# Design review: a minibinder against a DUF4431 domain protein

A phenylalanine on a surface loop was the most distinctive residue of this site, on a DUF4431 domain-containing protein from Betaproteobacteria. The starting design, a 93-residue minibinder, met it with the face of a β-sheet. All structures and binding changes described here were predicted by a computational model, and none was observed.

Target sequence: MTIRMKLSKLLFFSLFCPAAHAADCLKYEPDTVALSGTLHRATFPGRPNFESIAEGDEAETGFYLTLRAAICTQGDGGPEREPHKDVREIELVLTPAQYATLRPQLGQQVQLRGQLFSSFTGHHHADVLLRVAQ

Starting binder: MDEELKELAKEVAEVIKEEYGIELVFKQIGKNLHADLNPEGTLVVALRREGDKLYLYVLVEDKEEGKHKLKKYEVSSKEEALEIIREAIEKYL

This is the structural model for those sequences.
Amino acid sequence: MTIRMKLSKLLFFSLFCPAAHAADCLKYEPDTVALSGTLHRATFPGRPNFESIAEGDEAETGFYLTLRAAICTQGDGGPEREPHKDVREIELVLTPAQYATLRPQLGQQVQLRGQLFSSFTGHHHADVLLRVAQ
Amino acid sequence: MDEELKELAKEVAEVIKEEYGIELVFKQIGKNLHADLNPEGTLVVALRREGDKLYLYVLVEDKEEGKHKLKKYEVSSKEEALEIIREAIEKYL
Repeated sequence: MTIRMKLSKLLFFSLFCPAAHAADCLKYEPDTVALSGTLHRATFPGRPNFESIAEGDEAETGFYLTLRAAICTQGDGGPEREPHKDVREIELVLTPAQYATLRPQLGQQVQLRGQLFSSFTGHHHADVLLRVAQ
Repeated sequence: MDEELKELAKEVAEVIKEEYGIELVFKQIGKNLHADLNPEGTLVVALRREGDKLYLYVLVEDKEEGKHKLKKYEVSSKEEALEIIREAIEKYL
């Protein structure tokens, strides 16, 4: 009497899927996130054309966070919820009091908390912005 | 880019320039066309198509408090879009 070997067990070893890349992207507001990076000041062309300070556009200076590790964002593609990949620069939205608090930390590594949104005007000089929590 | 959406944006810009002297310069970001209604960029409109539906967004930024608000409107005509934009101009400008 011959015992038949079952071959079906070998078929169960075939596939391992890594975690989905997009499932780890950060959400926009109202979610609160914490981001770490180097705080710095930068200046960009403003109105009327948002193209060149040398050609007469206004200078717009703000604080920015250069992330230690790149992030991605997820969203529905609405005007303040555009998905972005490989984000390394974050524009900060600050009150006057927050500017005063952060100014001594320019050039330093910091951690900031707040809500993300995507750019929706020419006055925004990064694709993703952090409204820093009060 | 959606040619009907671009034509709507052009027609809206022409009317708003004629009525208010405001130069709406629509810039494409993703699938949306965005334009500032004021030089400070604290009042912004955006146009988007999703399937057969057209949407107008009004975004108002309060830079002193670091907040903004968004209202979404489904529109079926240039005249509906213009009425909403006129109301936003009258309210915030």

That phenylalanine, the target's F120, initially lay against binder residues H34, V44, L59 and H68. Nearby, the target's P79 met H34, A46, Y57, L59 and L70. A script made each mutant from the incumbent, the best design up to that point.

## 1. V25N

V25 sat in a binder loop and had no lasting contact with the target. V25N was expected to strengthen the complex greatly, and the mutant became the incumbent.

The asparagine hydrogen-bonded to the target's N49 and P48 backbone, which valine's side chain could not do. The binder also shifted, setting K27 against the target's N49 and I29 against its T121 and G122. In exchange, binder N32 released the target's G77 backbone, and H34 left the target's P79 and F120 backbone. The amide probably anchored a more favorable placement of the whole sheet.

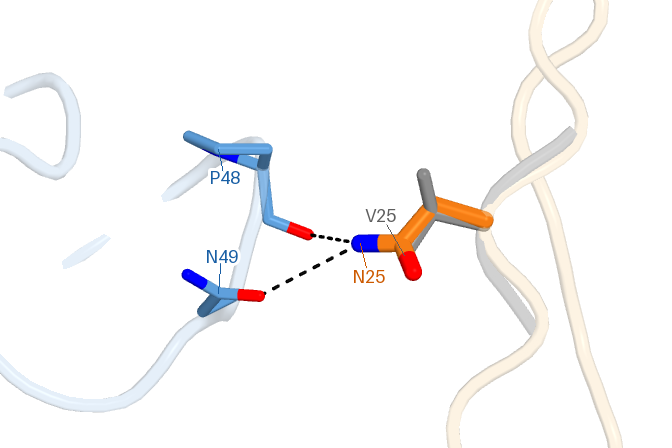
V25N beside target P48 and N49, with the old binder laid onto the new pose and the old side chain in gray, the new one in orange and target residues in blue. Throughout, dashed lines are the polar contacts of just the one model drawn; some don't hold up in repeat predictions, and the text doesn't count them.

## 2. R48K/K63N

R48, on the binder's third strand, hydrogen-bonded to the target's G77 backbone and formed a salt bridge with its E82. K63, in a loop, grazed the target's L94, T95 and P96. With both mutations made, the binder was predicted to grip far more loosely than the incumbent.

K48 held no stable contact, while N63 grazed the same residues as before. Binder N25 also lost the target's P48 backbone. Lysine kept the charge but probably could not span both partners as arginine's longer, forked side chain had, although R48K was not tested alone.

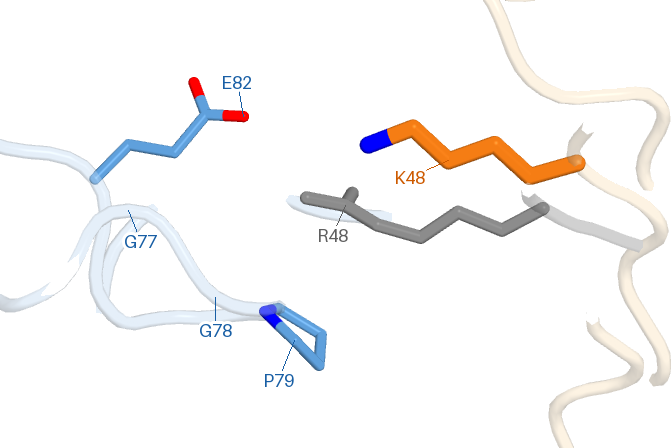
R48K near target G77, G78, P79 and E82.

## 3. K31E/K67M

The binder's loop residue K31 formed a salt bridge with target E82, and K67, on the fifth strand, brushed target R131. Predicted binding after K31E/K67M was worse than the incumbent's.

E31 hardly met target E82, now a like charge. M67 packed against target R131, but binder H68 lost its hydrogen bond to that arginine, and binder D36 lost its salt bridge to target R47. The forfeited polar contacts plausibly outweighed the new packing, with neither mutation's share known.

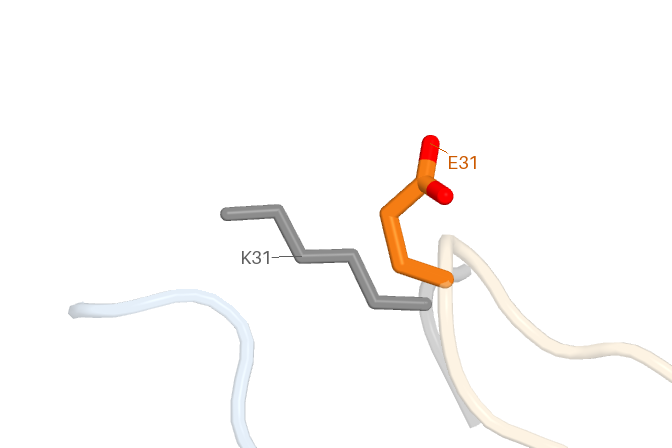
K31E, with no target residue close enough to be drawn.

## 4. G41F/A46E

G41, in a binder loop, just reached target H123, and A46, on the third strand, packed against target F120. The pair was expected to weaken the complex severely.

The mutant could not be placed on the target with confidence, so its contacts were unknown. Burying a carboxylate against an aromatic ring or crowding a loop with phenylalanine could each have been responsible.

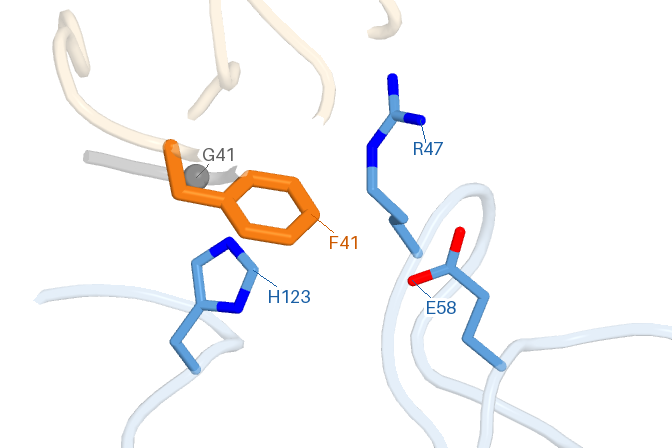
G41F laid onto the incumbent's pose, near target R47, E58 and H123.

## 5. H34F

H34, on the binder's second strand, packed against the target's F50 and T121 and hydrogen-bonded to its G122 backbone. Once H34F was made, the modelled grip was tighter than the incumbent's, and this mutant took over, carrying V25N/H34F.

F34 gave up the hydrogen bond and packed against all of those residues. A wholly nonpolar ring apparently suited the surface between the target's F50 and T121 better than a polar one, perhaps because it cost less to remove from water.

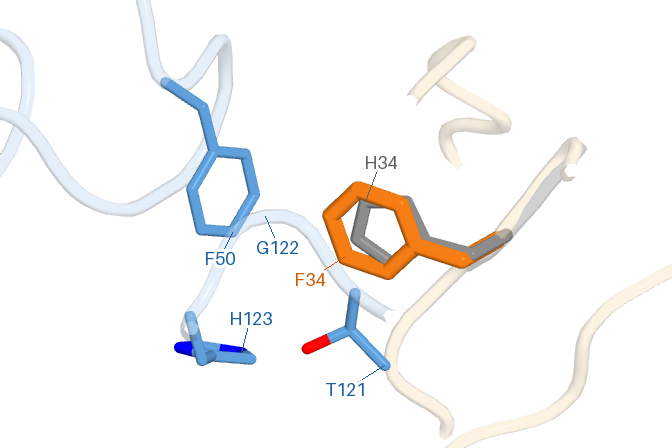
H34F among target F50, T121, G122 and H123.

## 6. K27N/L70W

K27, on the binder's first strand, lay against target N49, while L70, on the fifth, packed against target P79, E80 and F120. Computed binding after K27N/L70W was far worse than the incumbent's.

The binder adopted a different pose, in which N27 had no persistent partner. W70 kept leucine's neighbors and added a hydrogen bond to target E80. The indole may have fitted only by displacing the sheet, or the shorter residue at 27 may have let it move.

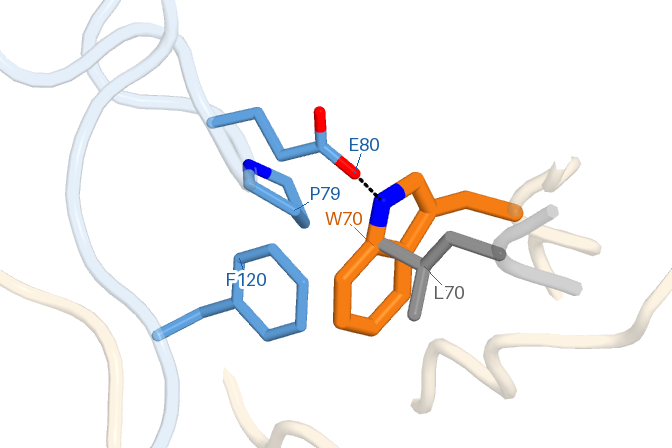
L70W beside target P79, E80 and F120.

## 7. F34Y/L59I

Binder F34 rested on the target's F50, T121 and G122, and L59, on the fourth strand, rested on its F120. These mutations were expected to leave the complex much weaker.

I59 still met target F120, but the binder slid and Y34 landed on target P79 and F120. Binder N25 and K27 let go of the target's P48–N49 loop, while binder D36 and P39 recovered their starting contacts with target T121 and R47. The gain from V25N seemed to have been undone, though this pair could not show by which mutation.

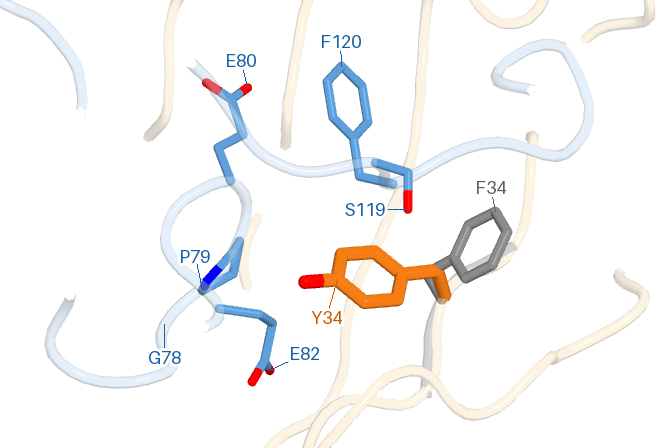
F34Y near target P79, E80 and F120, with the old binder laid onto the new pose.

## 8. L59I

Here the binder's L59, which packed against target F120, was changed alone. The mutant was predicted to hold the target far more loosely than the incumbent did.

Isoleucine kept that contact, yet the sheet slipped back toward its starting placement. Binder N32 returned to the target's G77 backbone, F34 moved onto target P79 and F120, and N25 and K27 left the P48–N49 loop. L59I was thus enough to cause a large predicted loss, probably because branching closer to the backbone altered the seat for the target's ring.

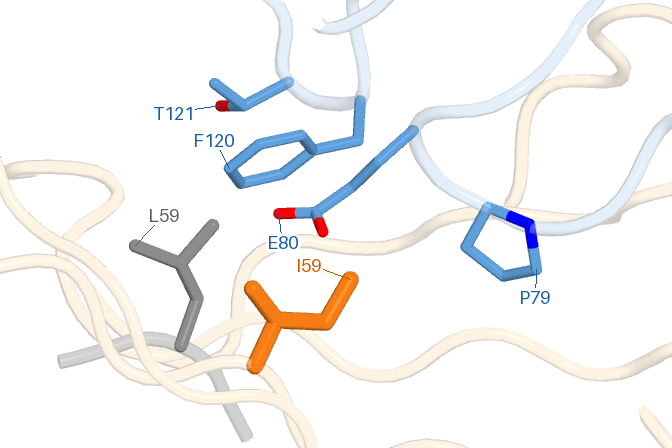
L59I near target P79, E80, F120 and T121.

## 9. H68F

H68, on the binder's fifth strand, hydrogen-bonded to the target's E80 and R131 and packed against its E80 and F117. Predicted binding after H68F fell far below the incumbent's.

F68 packed against target F120 instead, and the sheet slipped as it had with L59I. The substitution that had helped at position 34 met different surroundings here. Histidine can both donate and accept hydrogen bonds, which likely suited a position between an acid and an arginine.

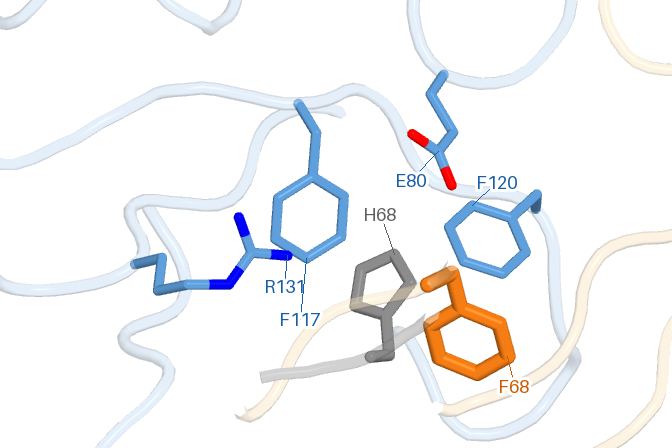
H68F among target E80, F117, F120 and R131.

## 10. R48M/E64I

Binder R48 engaged the target's G77 backbone, P79 and E82, while E64, in a loop, skimmed target T95 and P96. R48M/E64I was expected to weaken the complex sharply.

M48 only grazed target G77 and G78, I64 had no regular partner, and binder N25 lost its hydrogen bonds. Neither lysine's charge nor methionine's long chain had reproduced arginine's contacts. That suggested a need for the guanidinium group, although both mutants carried a second mutation.

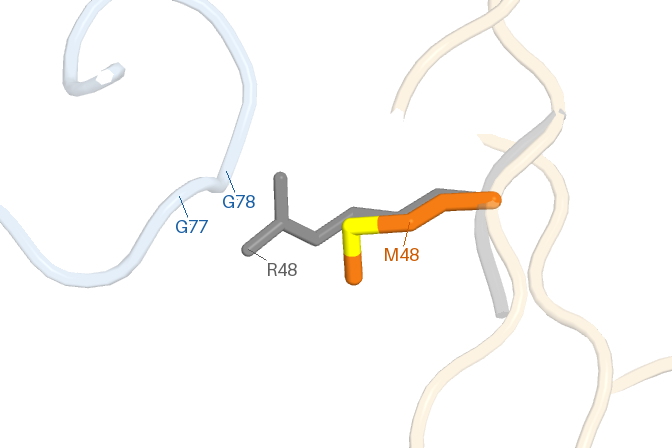
R48M near target G77 and G78, with the old binder laid onto the new pose.

## 11. D36A/L70Y

D36, on the binder's second strand, formed a salt bridge with target R47 and both packed against and hydrogen-bonded to target H123. Binder L70 covered target P79, E80 and F120. Once both were replaced, the predicted grip was far looser than the incumbent's.

No reliable bound arrangement emerged. Alanine removed a charged anchor while tyrosine put another bulky ring at position 70, and the two effects could not be separated.

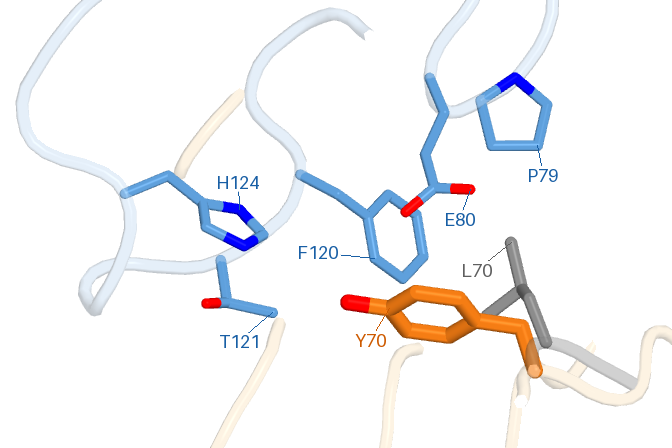
L70Y laid onto the incumbent's pose, near target P79, E80, F120, T121 and H124.

## 12. L70M

This mutant changed only the binder's L70, with its packing against target P79, E80 and F120. Modelled binding after L70M was much worse than the incumbent's.

Methionine retained only target P79, and neighboring binder H68 stopped packing against target E80. Leucine's compact fork probably filled this spot in a way that a flexible, unbranched chain could not, and the earlier aromatic mutants had offered no sign that more bulk would help.

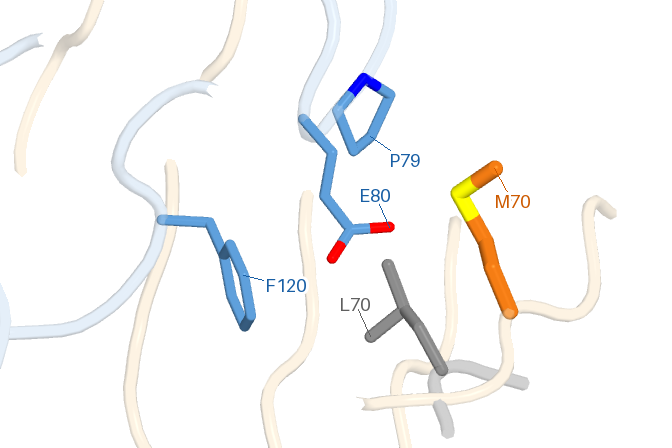
L70M beside target P79, E80 and F120.

## 13. E50D/Y57M

E50, on the binder's third strand, lightly touched target P79, and Y57, on the fourth, packed against target P79 and F120. Together the mutations were expected to cost the complex a great deal of strength.

D50 made no sustained contact, and M57 reached only the proline. Binder N32 stopped packing against target F120, and N25 lost its hydrogen bonds. Removing a flat ring that spanned the proline and the phenylalanine was the likelier cause, though it was not isolated.

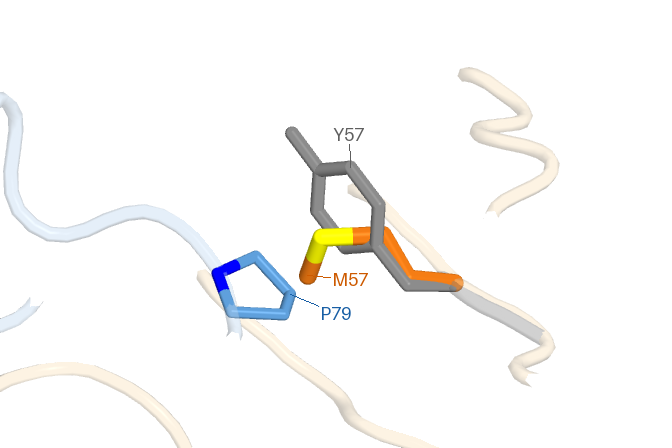
Y57M beside target P79, with the old binder laid onto the new pose.

## 14. G41A

The binder's loop residue G41 made only glancing contact with target H123. With G41A, the binder was predicted to grip more loosely than the incumbent.

The new methyl group packed against target T121, but the sheet slipped toward its starting placement, taking N25 and K27 off the target's P48–N49 loop. The binder's loop may have needed glycine's small size or its backbone freedom.

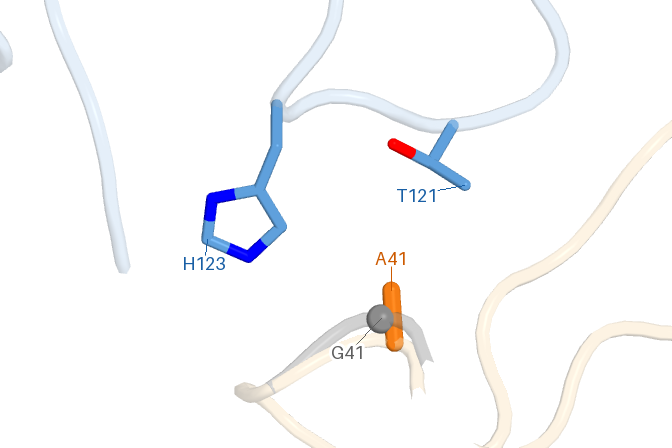
G41A near target T121 and H123, with the old binder laid onto the new pose.

## 15. F34Y

This time the binder's F34, which lay against target F50, T121 and G122, was changed alone. Computed binding after F34Y was worse than the incumbent's.

Tyrosine kept that packing and hydrogen-bonded to the target's G122 backbone, while binder I29 lost contact with G122. Histidine and tyrosine had both made this bond, and both ranked below phenylalanine. It apparently did not repay the cost of burying a polar group there.

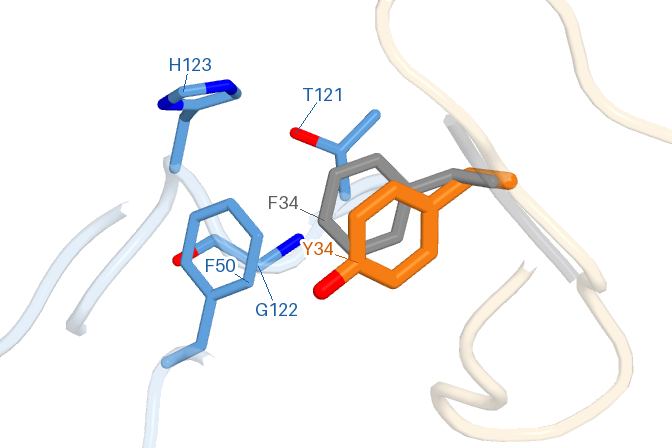
F34Y among target F50, T121, G122 and H123.

## 16. G66W

G66, on the binder's fifth strand, hydrogen-bonded through its backbone to target R131. G66W was expected to weaken the complex substantially.

Tryptophan preserved the bond and packed against the target's L94, T95 and P96. However, the sheet slipped again, and binder N25 and K27 lost the target's P48–N49 loop. The new packing seemed to come at the price of the better placement.

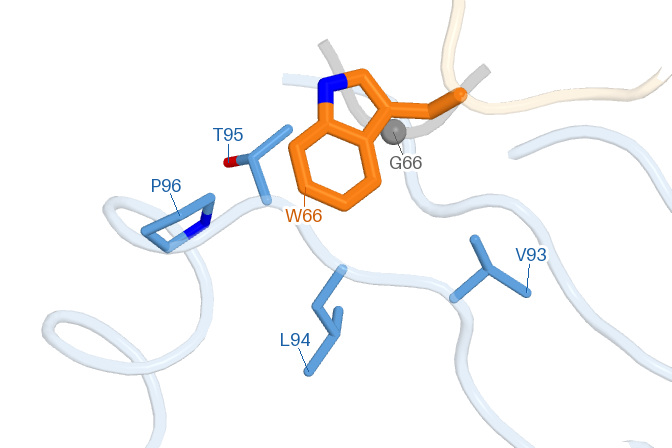
G66W beside target V93, L94, T95 and P96.

## 17. E65K/E90K

E65, in a binder loop, brushed target T95, and E90, on the second helix, had no consistent target contact. With both charges reversed, the predicted grip was tighter than the incumbent's. The mutant became the incumbent, now carrying V25N/H34F/E65K/E90K.

K65 still only brushed target T95 and K90 gained no partner, so the contacts did not explain the result. A less negative binder might have suited the target's E51, E80 and E82, but that was conjecture, and neither mutation could be credited alone.

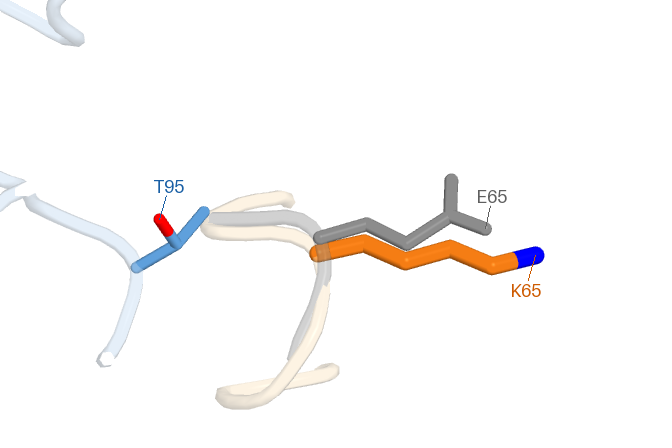
E65K near target T95.

## 18. G41A/A81V

Binder G41 still skimmed target H123, while A81, on the second helix, lay outside the interface. Predicted binding after G41A/A81V was worse than the incumbent's.

A41 packed against target H123, and V81 gained no contact. Binder E64 and H68 picked up packing with target P96 and R131, respectively, but G66 lost its backbone bond to R131 and H68 its packing with target E80. The result agreed with G41A alone, leaving the part played by A81V unknown.

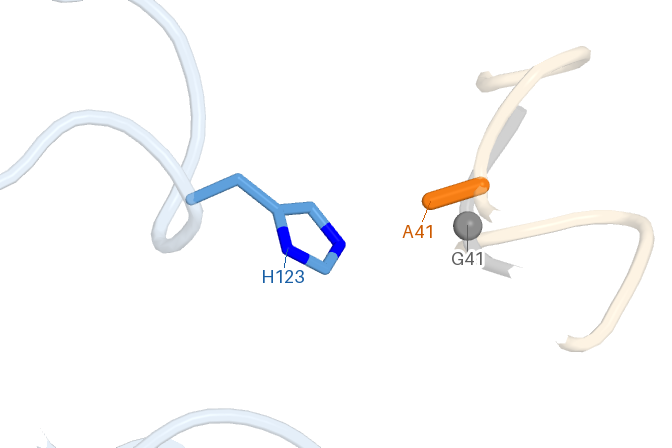
G41A beside target H123.

## 19. V44Q

V44, on the binder's third strand, only just touched target T121. V44Q was expected to make the complex far weaker.

Glutamine packed against that threonine and hydrogen-bonded to it. Meanwhile binder N25 lost its hydrogen bonds, and D36 lost its salt bridge with target R47. The longer side chain probably made room for itself at the expense of more valuable contacts.

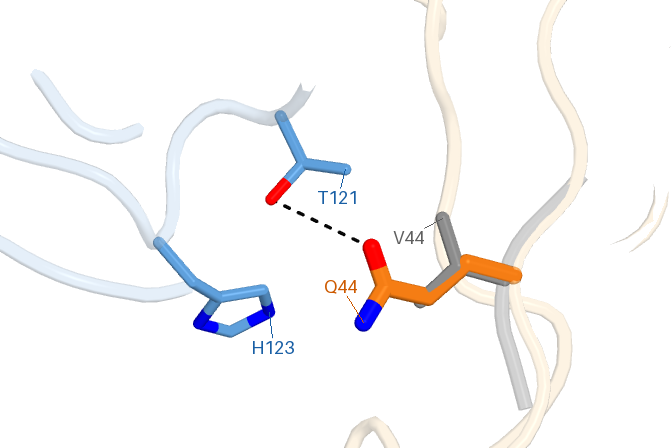
V44Q near target T121 and H123.

## The best design

The best design carried V25N/H34F/E65K/E90K. It was predicted to bind far better than the starting design, with a confidently modelled interface.

Final sequence: MDEELKELAKEVAEVIKEEYGIELNFKQIGKNLFADLNPEGTLVVALRREGDKLYLYVLVEDKEKGKHKLKKYEVSSKEEALEIIREAIKKYL

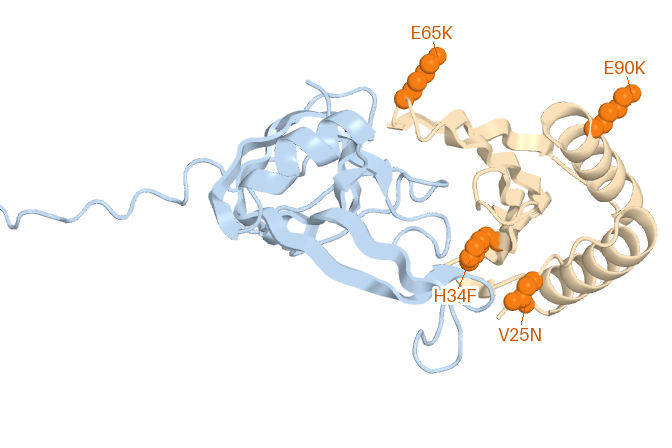
The whole final complex, with the target in pale blue, the binder in pale orange and the side chains that differ from the start as orange spheres.

## What this target wants from a binder

The predictions favored a sheet that enclosed the target's P79 and F120 while also reaching its P48–N49 loop. Asparagine at binder position 25 supplied that reach, supported by K27 against target N49 and E51, and I29 against target T121 and G122. Many of the weaker mutants lost the N25 hydrogen bonds, even when mutated elsewhere.

In the nonpolar center, the predictions favored phenylalanine at binder position 34 over more polar rings, and leucine at 59 and 70, where even conservative replacements were costly. Binder A46 and Y57 completed the packing around target F120, with N32 bonding to its backbone.

At the rim, the models favored histidine at binder position 68, between target E80 and R131. Binder R48, facing the target's G77 backbone and E82, and D36, facing its R47 and H123, also looked worth keeping, though these, like K27, A46 and Y57, were changed only in pairs. Lysines at 65 and 90 were favored together, for reasons that remained unclear.

The predictions argued against enlarging the binder's G41, V44 or G66. Each enlargement tested alone gained a local contact and lost others, so a new contact is best judged by whether the rest of the interface survives it.